User: The target is a DUF722 domain-containing protein from Lactococcus lactis: MSDKTDKLIEEYISGILDIKIKYRERELSLEGNNLSKDTILQMLKIRKDLFDDLMNMIKGQPIERIIISRFLYHLTWLEVGERLCLEESTARKKYYQFKKIVNEIFKKI

The starting design is a 93-residue minibinder: VEPIDVIIELLEGLVDLIPKLIRKRKRRRAAADDDDDDDDDDDEAALAKIKSELRKLESGDYGSDDELIAAIKKVLRGIRRLLFKLLRREIDD

In silico complex, binder last:
Amino acid sequence: MSDKTDKLIEEYISGILDIKIKYRERELSLEGNNLSKDTILQMLKIRKDLFDDLMNMIKGQPIERIIISRFLYHLTWLEVGERLCLEESTARKKYYQFKKIVNEIFKKI
Amino acid sequence: VEPIDVIIELLEGLVDLIPKLIRKRKRRRAAADDDDDDDDDDDEAALAKIKSELRKLESGDYGSDDELIAAIKKVLRGIRRLLFKLLRREIDD
């Protein structure tokens, strides 16, 4: 769980992306800078919007619970399988299918 | 590389993904012997409009930074709408 795409998913799920956005907003406000013109902030917000769309797309599906279990609760794949009543291999397959979509969306970032 | 160029490259990358999803759906529908292609025409029209708006961004012909940012947000909204419409179909299939 250490490639770029895993890190992007973890950053979103864990709340670190939200923290980065809020920190950048505070930094710009303290400097008196126009938030809407800051490209770094806008890129972070675009990333958040795309992940919000991704999570909305999978809402209510087993992959949603798999992602939350892995990245918010830090369960091992074995524990994910036990918690969700899935074979470990099935949970991994569903995650890799989702990860492929995420990778295609963020390929040029 | 200017930060705005990075955003435009992201938009271009997202736009490039859309034709791939349209072609994949066409191949799947052909394999299923399904001749309902009205959605494909609507998707192609939406893509063409998005590409036209993106070309306007790339031309640099805008009056202010505020107009550029607003135009970027408009293009991104169109891309997100079409992209996730197509991705939902992919998952449902």
């Amino acid at each position: 769980m250490s490639d770029k795409t895993d890190k992007l998913i973890e950053e979103y799920i864990s709340g670190i992306l939200d923290i980065k956005i809020k920190y950048r907003e505070r930094e710009l406000s303290l400097e008196g800078n126009n938030l809407s013109k800051d490209t770094i902030l806008q890129m972070l917000k675009i990333r958040k919007d795309l992940f919000d769309d991704l999570m909305n797309m999978i809402k209510g599906q087993p992959i949603e619970r798999i992602i939350i279990s892995r990245f918010l609760y830090h369960l091992t794949w074995l524990e994910v399988g036990e918690r969700l009543c899935l074979e470990e291999s099935t949970a991994r397959k569903k995650y890799y299918q989702f990860k492929k979509i995420v990778n295609e969306i963020f390929k040029k970032i | 590389v200017e930060p705005i160029d990075v955003i435009i490259e992201l938009l271009e990358g997202l736009v490039d993904l859309i034709p791939k999803l349209i072609r994949k759906r066409k191949r799947r529908r052909a394999a299923a012997d399904d001749d309902d292609d009205d959605d494909d025409d609507d998707d192609e029209a939406a893509l063409a409009k998005i590409k036209s708006e993106l070309r306007k961004l790339e031309s640099g012909d805008y009056g202010s930074d505020d107009e550029l940012i607003a135009a970027i947000k408009k293009v991104l909204r169109g891309i997100r709408r079409l992209l996730f419409k197509l991705l939902r179909r992919e998952i449902d299939d």

What does the site look like?

Advisor: All structures and effects on binding described here are computed, not measured. The site is mostly helical, with hydrophobic target residues such as M43, I46, L50, M57, I101 and I105 beside the acidic D49 and D53. The binder covers it with helices 1 and 3.

User: What does R80→F do to the binder?

Advisor: R80, in helix 3, lies against target D49 and forms salt bridges with D49 and D53. The mutation is expected to hurt badly, and the candidate cannot be placed reliably on the target. Phenylalanine probably leaves those acids without a compensating charge. The starting sequence remains the working design.

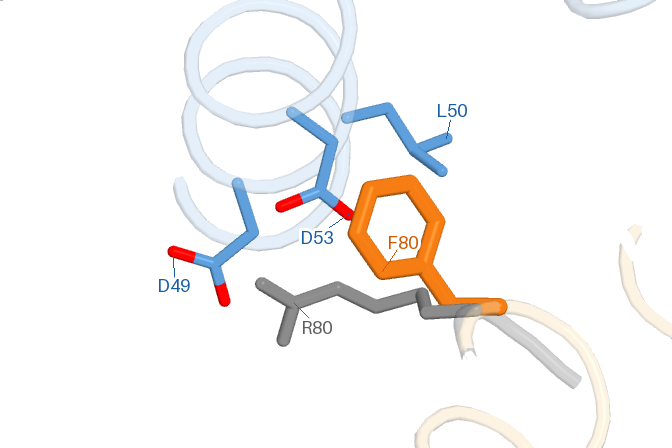
R80→F is overlaid on the earlier pose, with the old side chain gray, the new one orange, and target D49, L50 and D53 blue. Here and below, any dashes link polar atoms that lie close in one sampled model; the text follows the consensus of the predictions, so the two can differ.

User: And L76→F?

Advisor: L76, also in helix 3, touches target I46. Predicted affinity increases, so F76 enters the working design. The ring keeps I46 and also reaches target D49 and L50, probably filling space that leucine leaves open.

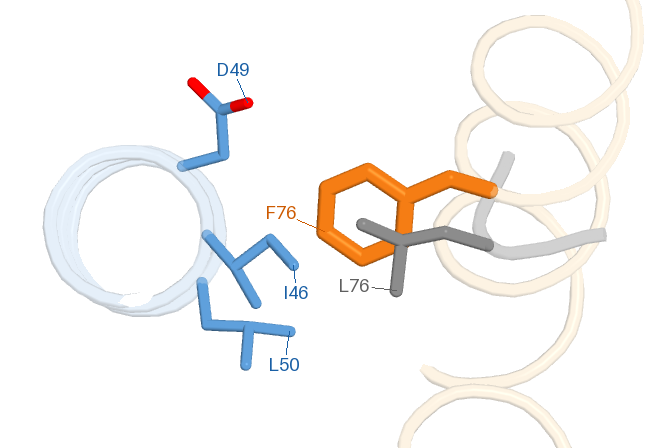
L76→F is shown with target I46, D49 and L50.

User: What about R88→Y?

Advisor: R88 rests on target M57 from late in helix 3. This is a large predicted loss, and arginine stays. Tyrosine still touches M57, so the contacts do not explain the drop.

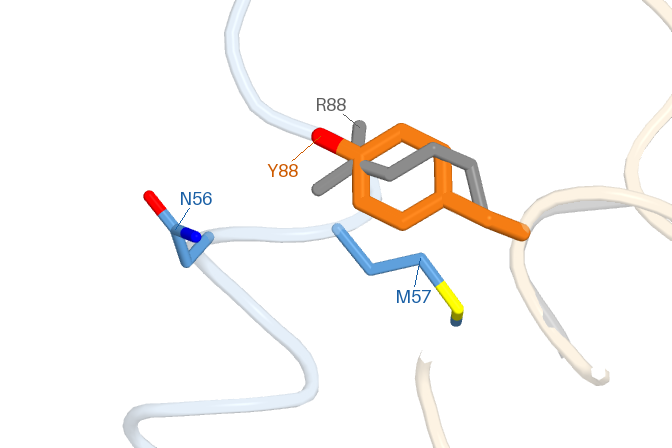
R88→Y appears beside target N56 and M57.

User: How does D43→F fare?

Advisor: Binder D43 sits in helix 2 and makes no lasting contact with the target. Predicted affinity is essentially unchanged, and the mutation is not kept. Phenylalanine finds no partner either, presumably because the position is too far from the site.

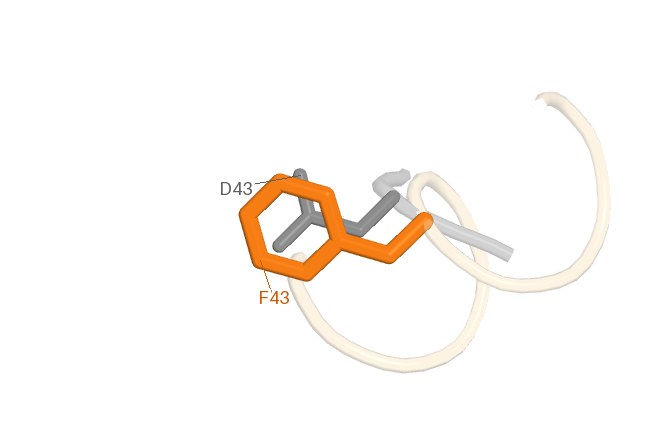
D43→F is shown with no target residue near enough to draw.

User: What happens with I91→Q?

Advisor: I91, near the end of helix 3, contacts target M57 and I101 in the working design. The mutation is predicted to be tolerated without benefit, so I91 stays. Glutamine keeps M57 and hydrogen-bonds to target Q61, but leaves I101, while binder F84 loses target I105. The new bond may roughly offset the lost packing.

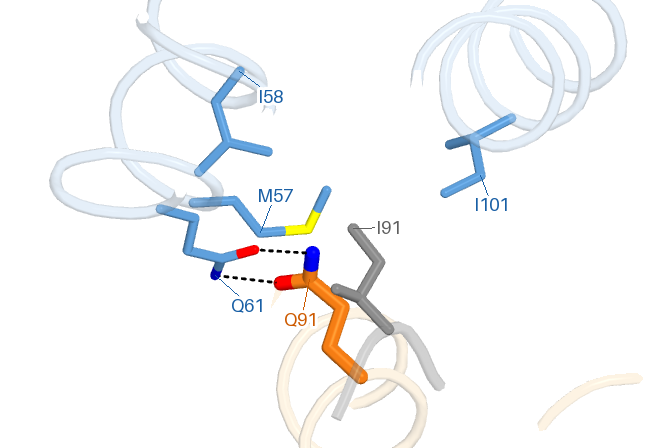
I91→Q is drawn with target M57, I58, Q61 and I101.

User: And the combination V6→T/L14→F/L87→M?

Advisor: In helix 1, V6 has no stable contact at this point, and L14 touches target L50 and I105. L87, in helix 3, touches target I101. The set is predicted to impair binding severely and is dropped. No reliable pose emerges. A ring at position 14 might crowd the interface, but the three effects cannot be separated.

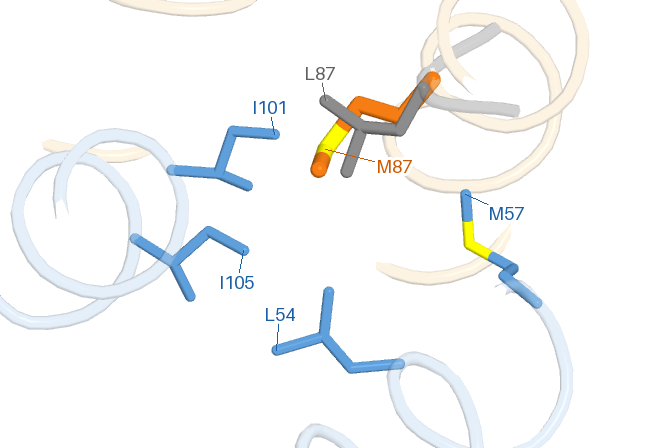
L87→M is shown among target L54, M57, I101 and I105.

User: What does K20→R do?

Advisor: K20, in helix 1, has no persistent partner in the working design. Predicted binding stays level, and lysine is retained. Arginine forms a salt bridge with target E104 but also approaches the positive target K107, so attraction and repulsion may cancel.

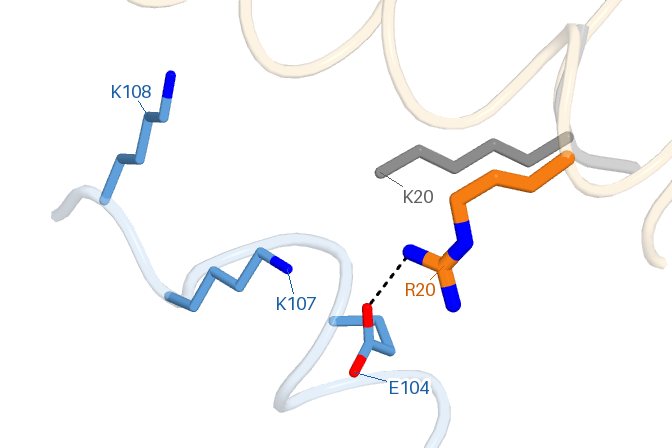
K20→R appears with target E104, K107 and K108.

User: How about L10→N/G13→Y/L87→A?

Advisor: In helix 1, L10 lies against target M43, I46 and I109, while G13 grazes target K108. L87 contacts target I101. Predicted affinity hardly moves, so the working design stands. N10 loses I46, and A87 only brushes target M57. Y13, however, packs against K108 and I109 and hydrogen-bonds to the backbone of target E104. It may make up for the other two, though no candidate tests it alone.

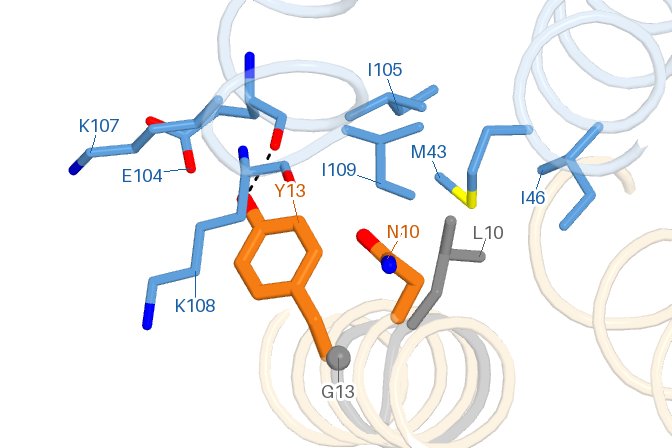
L10→N and G13→Y are shown with target M43, I46, E104, I105, K107, K108 and I109.

User: And R80→H?

Advisor: R80 is still paired with target D49 and D53. Histidine is predicted to be very damaging and is not adopted. The candidate has no dependable pose. Being shorter and mostly uncharged at neutral pH, histidine probably cannot bridge the acids.

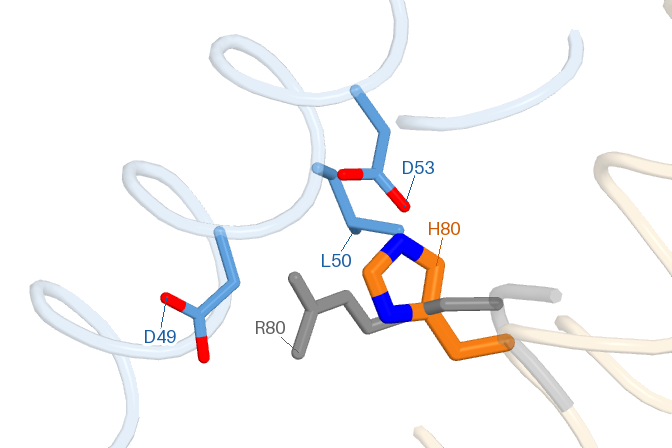
R80→H is overlaid on the earlier pose beside target D49, L50 and D53.

User: What comes of I4→P/S52→A/R55→E?

Advisor: I4 is in the binder's opening loop, S52 and R55 are in helix 2, and none holds a contact with the target. The result is a predicted gain, and all three join the working design. P4 just brushes target T39 and Q42, while A52 and E55 stay off the interface, so the contacts explain little. Proline may stiffen the loop, or alanine may stabilize helix 2, but no single mutation can take the credit.

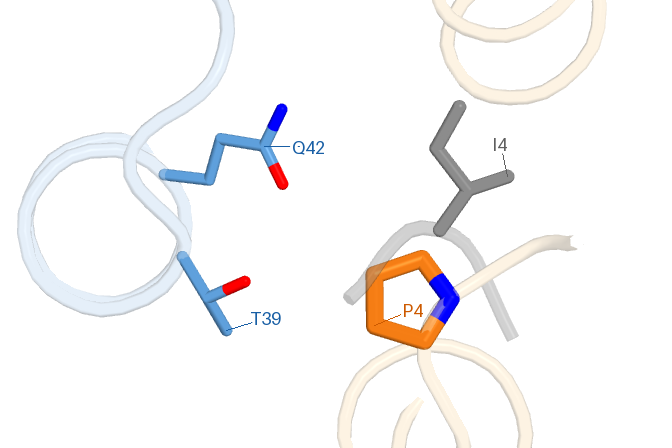
I4→P is drawn near target T39 and Q42.

User: What about I91→T?

Advisor: I91 now touches target M57. Predicted affinity decreases, so isoleucine stays. Threonine also touches M57, leaving the cause unclear. Since glutamine is tolerated here, shorter reach is a likelier problem than polarity alone.

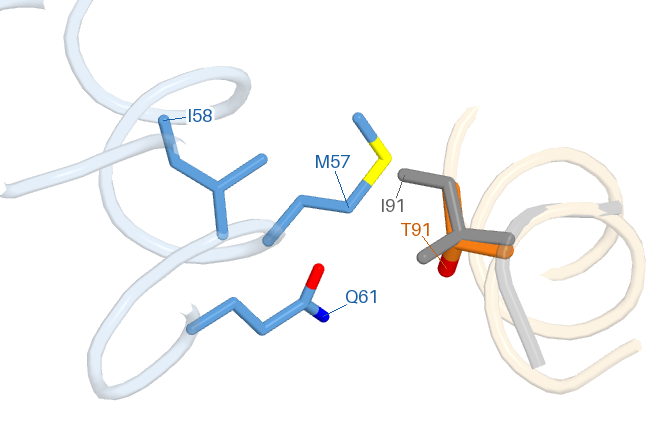
I91→T appears with target M57, I58 and Q61.

User: And I69→L?

Advisor: I69, early in helix 3, sits against target S36. The mutation is expected to help and is carried forward. Leucine keeps S36 and adds target Q42. Binder I7 gains target T39, binder D66 hydrogen-bonds to S36, and binder D65 trades its salt bridge with target K37 for packing against S36. Leucine branches farther from the backbone, which may let this end of the binder settle more snugly.

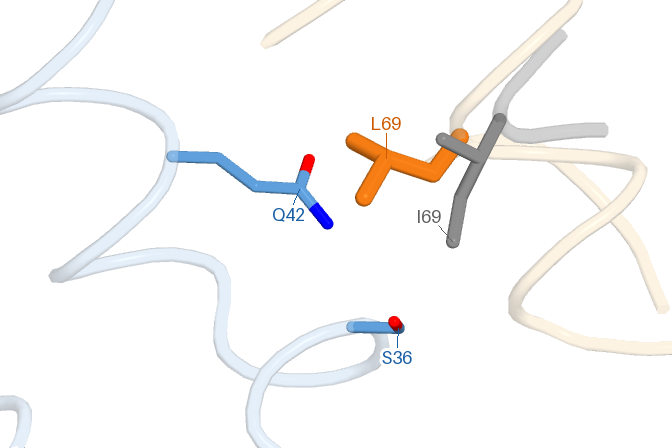
I69→L is shown with target S36 and Q42.

User: How does R80→Q fare?

Advisor: R80 makes its salt bridges to target D49 and D53. Predicted affinity decreases sharply, and arginine is retained. Glutamine hydrogen-bonds to D53 and the backbone of D49, and lies against D53. Binder L69 loses target Q42, and binder D65 and D66 leave target S36, although D65 regains target K37 and binder F84 adds target L50. Neutral hydrogen bonds appear to be a poor substitute for charge pairing here.

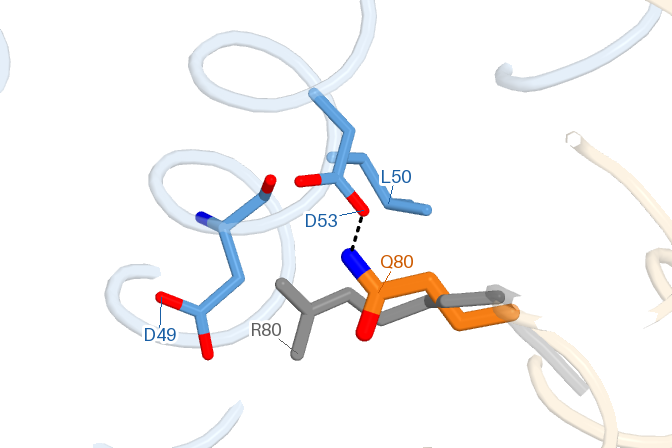
R80→Q is drawn with target D49, L50 and D53.

User: What does V6→A do?

Advisor: V6 now rests on target M43. The predicted effect is neutral, and valine stays. Alanine only skims target T39 and M43, while binder I7 loses M43 and binder D65 loses target S36. This suggests that valine's packing contributes little.

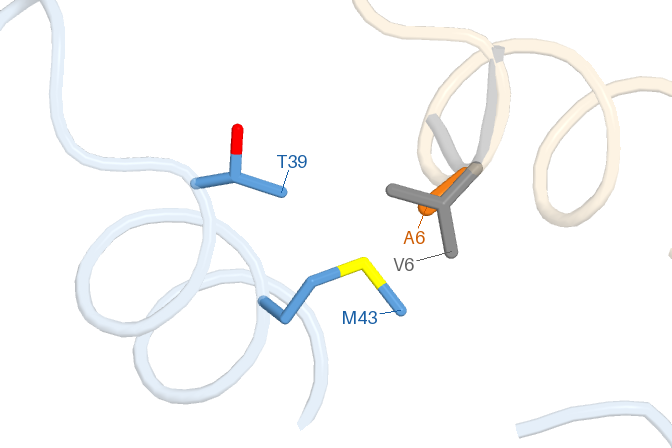
V6→A appears beside target T39 and M43.

User: And I7→V/L69→A/L87→V?

Advisor: I7, in helix 1, touches target T39 and M43, L69 touches target S36 and Q42, and L87 touches target I101. The candidate shows a large predicted loss and is set aside. V7 and A69 no longer hold the target, and binder D65 and D66 lose S36. V87 keeps I101 and adds target M57, while binder F84 gains target L50. The smaller residues at 7 and 69 may loosen their end of the interface, though neither is tested alone.

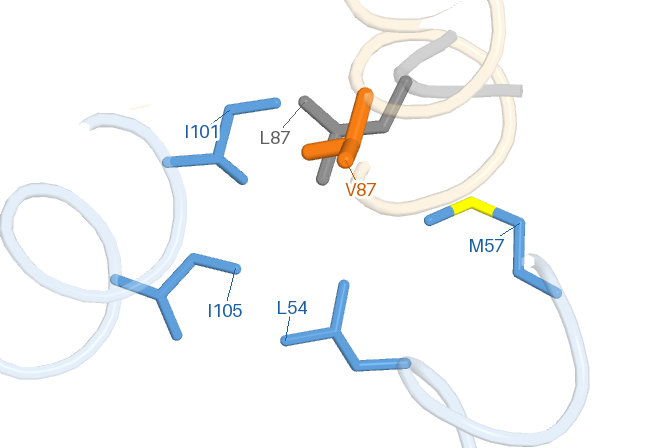
L87→V is shown among target L54, M57, I101 and I105.

User: What happens with L69→I/F76→S/R80→Q?

Advisor: Along helix 3, L69 meets target S36 and Q42, F76 covers target I46, D49 and L50, and R80 pairs with target D49 and D53. Together the mutations are expected to hurt greatly, and none is kept. The binder's placement becomes uncertain. R80→Q is already damaging alone in the predictions, and losing the ring and the leucine plausibly adds to that.

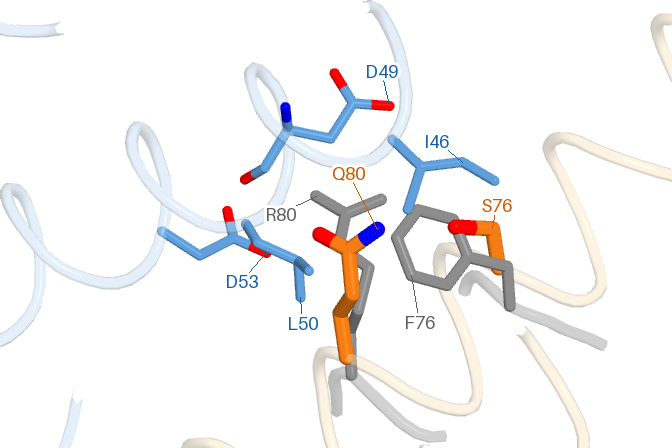
R80→Q and F76→S are drawn with target I46, D49, L50 and D53.

User: How about L10→V/R80→N/L87→M?

Advisor: L10 contacts target M43, I46 and I109, R80 bridges the two target acids, and L87 meets target I101. This set is predicted to impair binding heavily, leaving the working design unchanged. There is no trustworthy pose to inspect. Losing the charge at position 80 would fit the other replacements there, but the accompanying mutations may contribute.

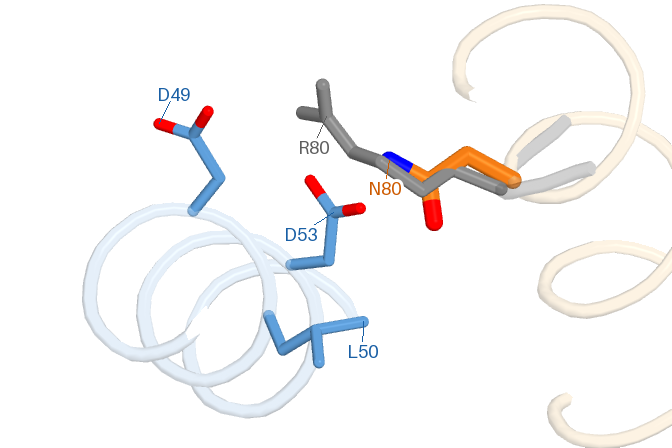
R80→N is overlaid on the earlier pose with target D49, L50 and D53.

User: And P4→Q/I7→A/L69→Y?

Advisor: P4 grazes target T39, I7 lies against target T39 and M43, and L69 meets target S36 and Q42. Predicted affinity falls steeply, and the candidate is discarded. Q4 and A7 make no lasting contact, and Y69 keeps only S36. Binder D65 and D66 lose S36, while target K37 picks up binder P3 and a salt bridge with D65. Lost packing at 7 or extra bulk at 69 may unseat this end, but their shares are unknown.

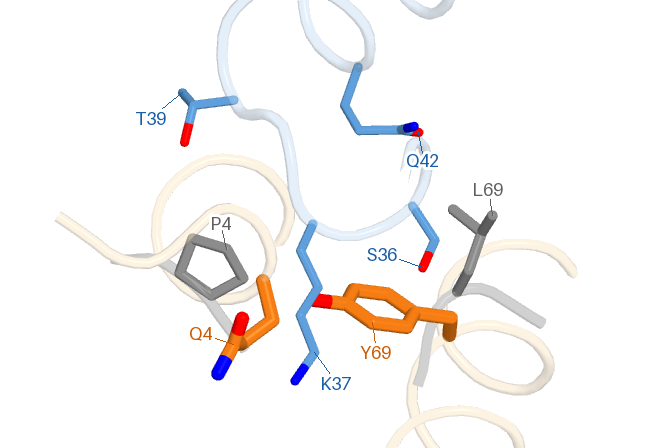
L69→Y and P4→Q appear with target S36, K37, T39 and Q42.

User: Which design comes out best overall?

Advisor: The one carrying I4→P/S52→A/R55→E/I69→L/L76→F, which has a confidently modelled interface and a large predicted gain over the start. Its sequence is: VEPPDVIIELLEGLVDLIPKLIRKRKRRRAAADDDDDDDDDDDEAALAKIKAELEKLESGDYGSDDELLAAIKKVFRGIRRLLFKLLRREIDD

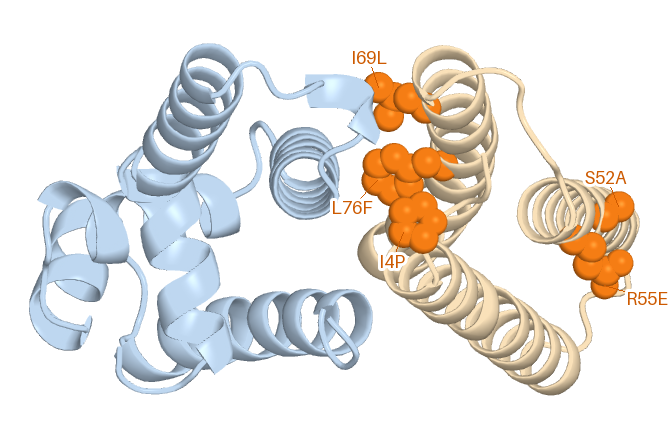
The final complex shows the target in pale blue and the binder in pale orange, with side chains that differ from the start as orange spheres.

User: What does this target want from a binder?

Advisor: The predictions most clearly favor arginine at binder position 80, facing target D49 and D53. They also favor phenylalanine at 76, over target I46 and L50, and leucine at 69, against target S36 and Q42. Binder D65 and D66 add hydrogen bonds to target N34 and S36, respectively.

Hydrophobic side chains carry much of the remaining modelled interface. Binder I7 and L10 surround target M43, binder L14 and L17 reach target L50 and I105, and binder F84, L87 and I91 cover the region around target M57 and I101. The predictions also favor keeping binder R88, and support P4, A52 and E55 only as a group.

They disfavor neutral replacements at 80, tyrosine at 88, threonine at 91, and the combinations that shrink residue 7 while replacing L69. A new polar contact brings no predicted advantage where it costs packing, as at 91, or sits beside a like charge, as at 20.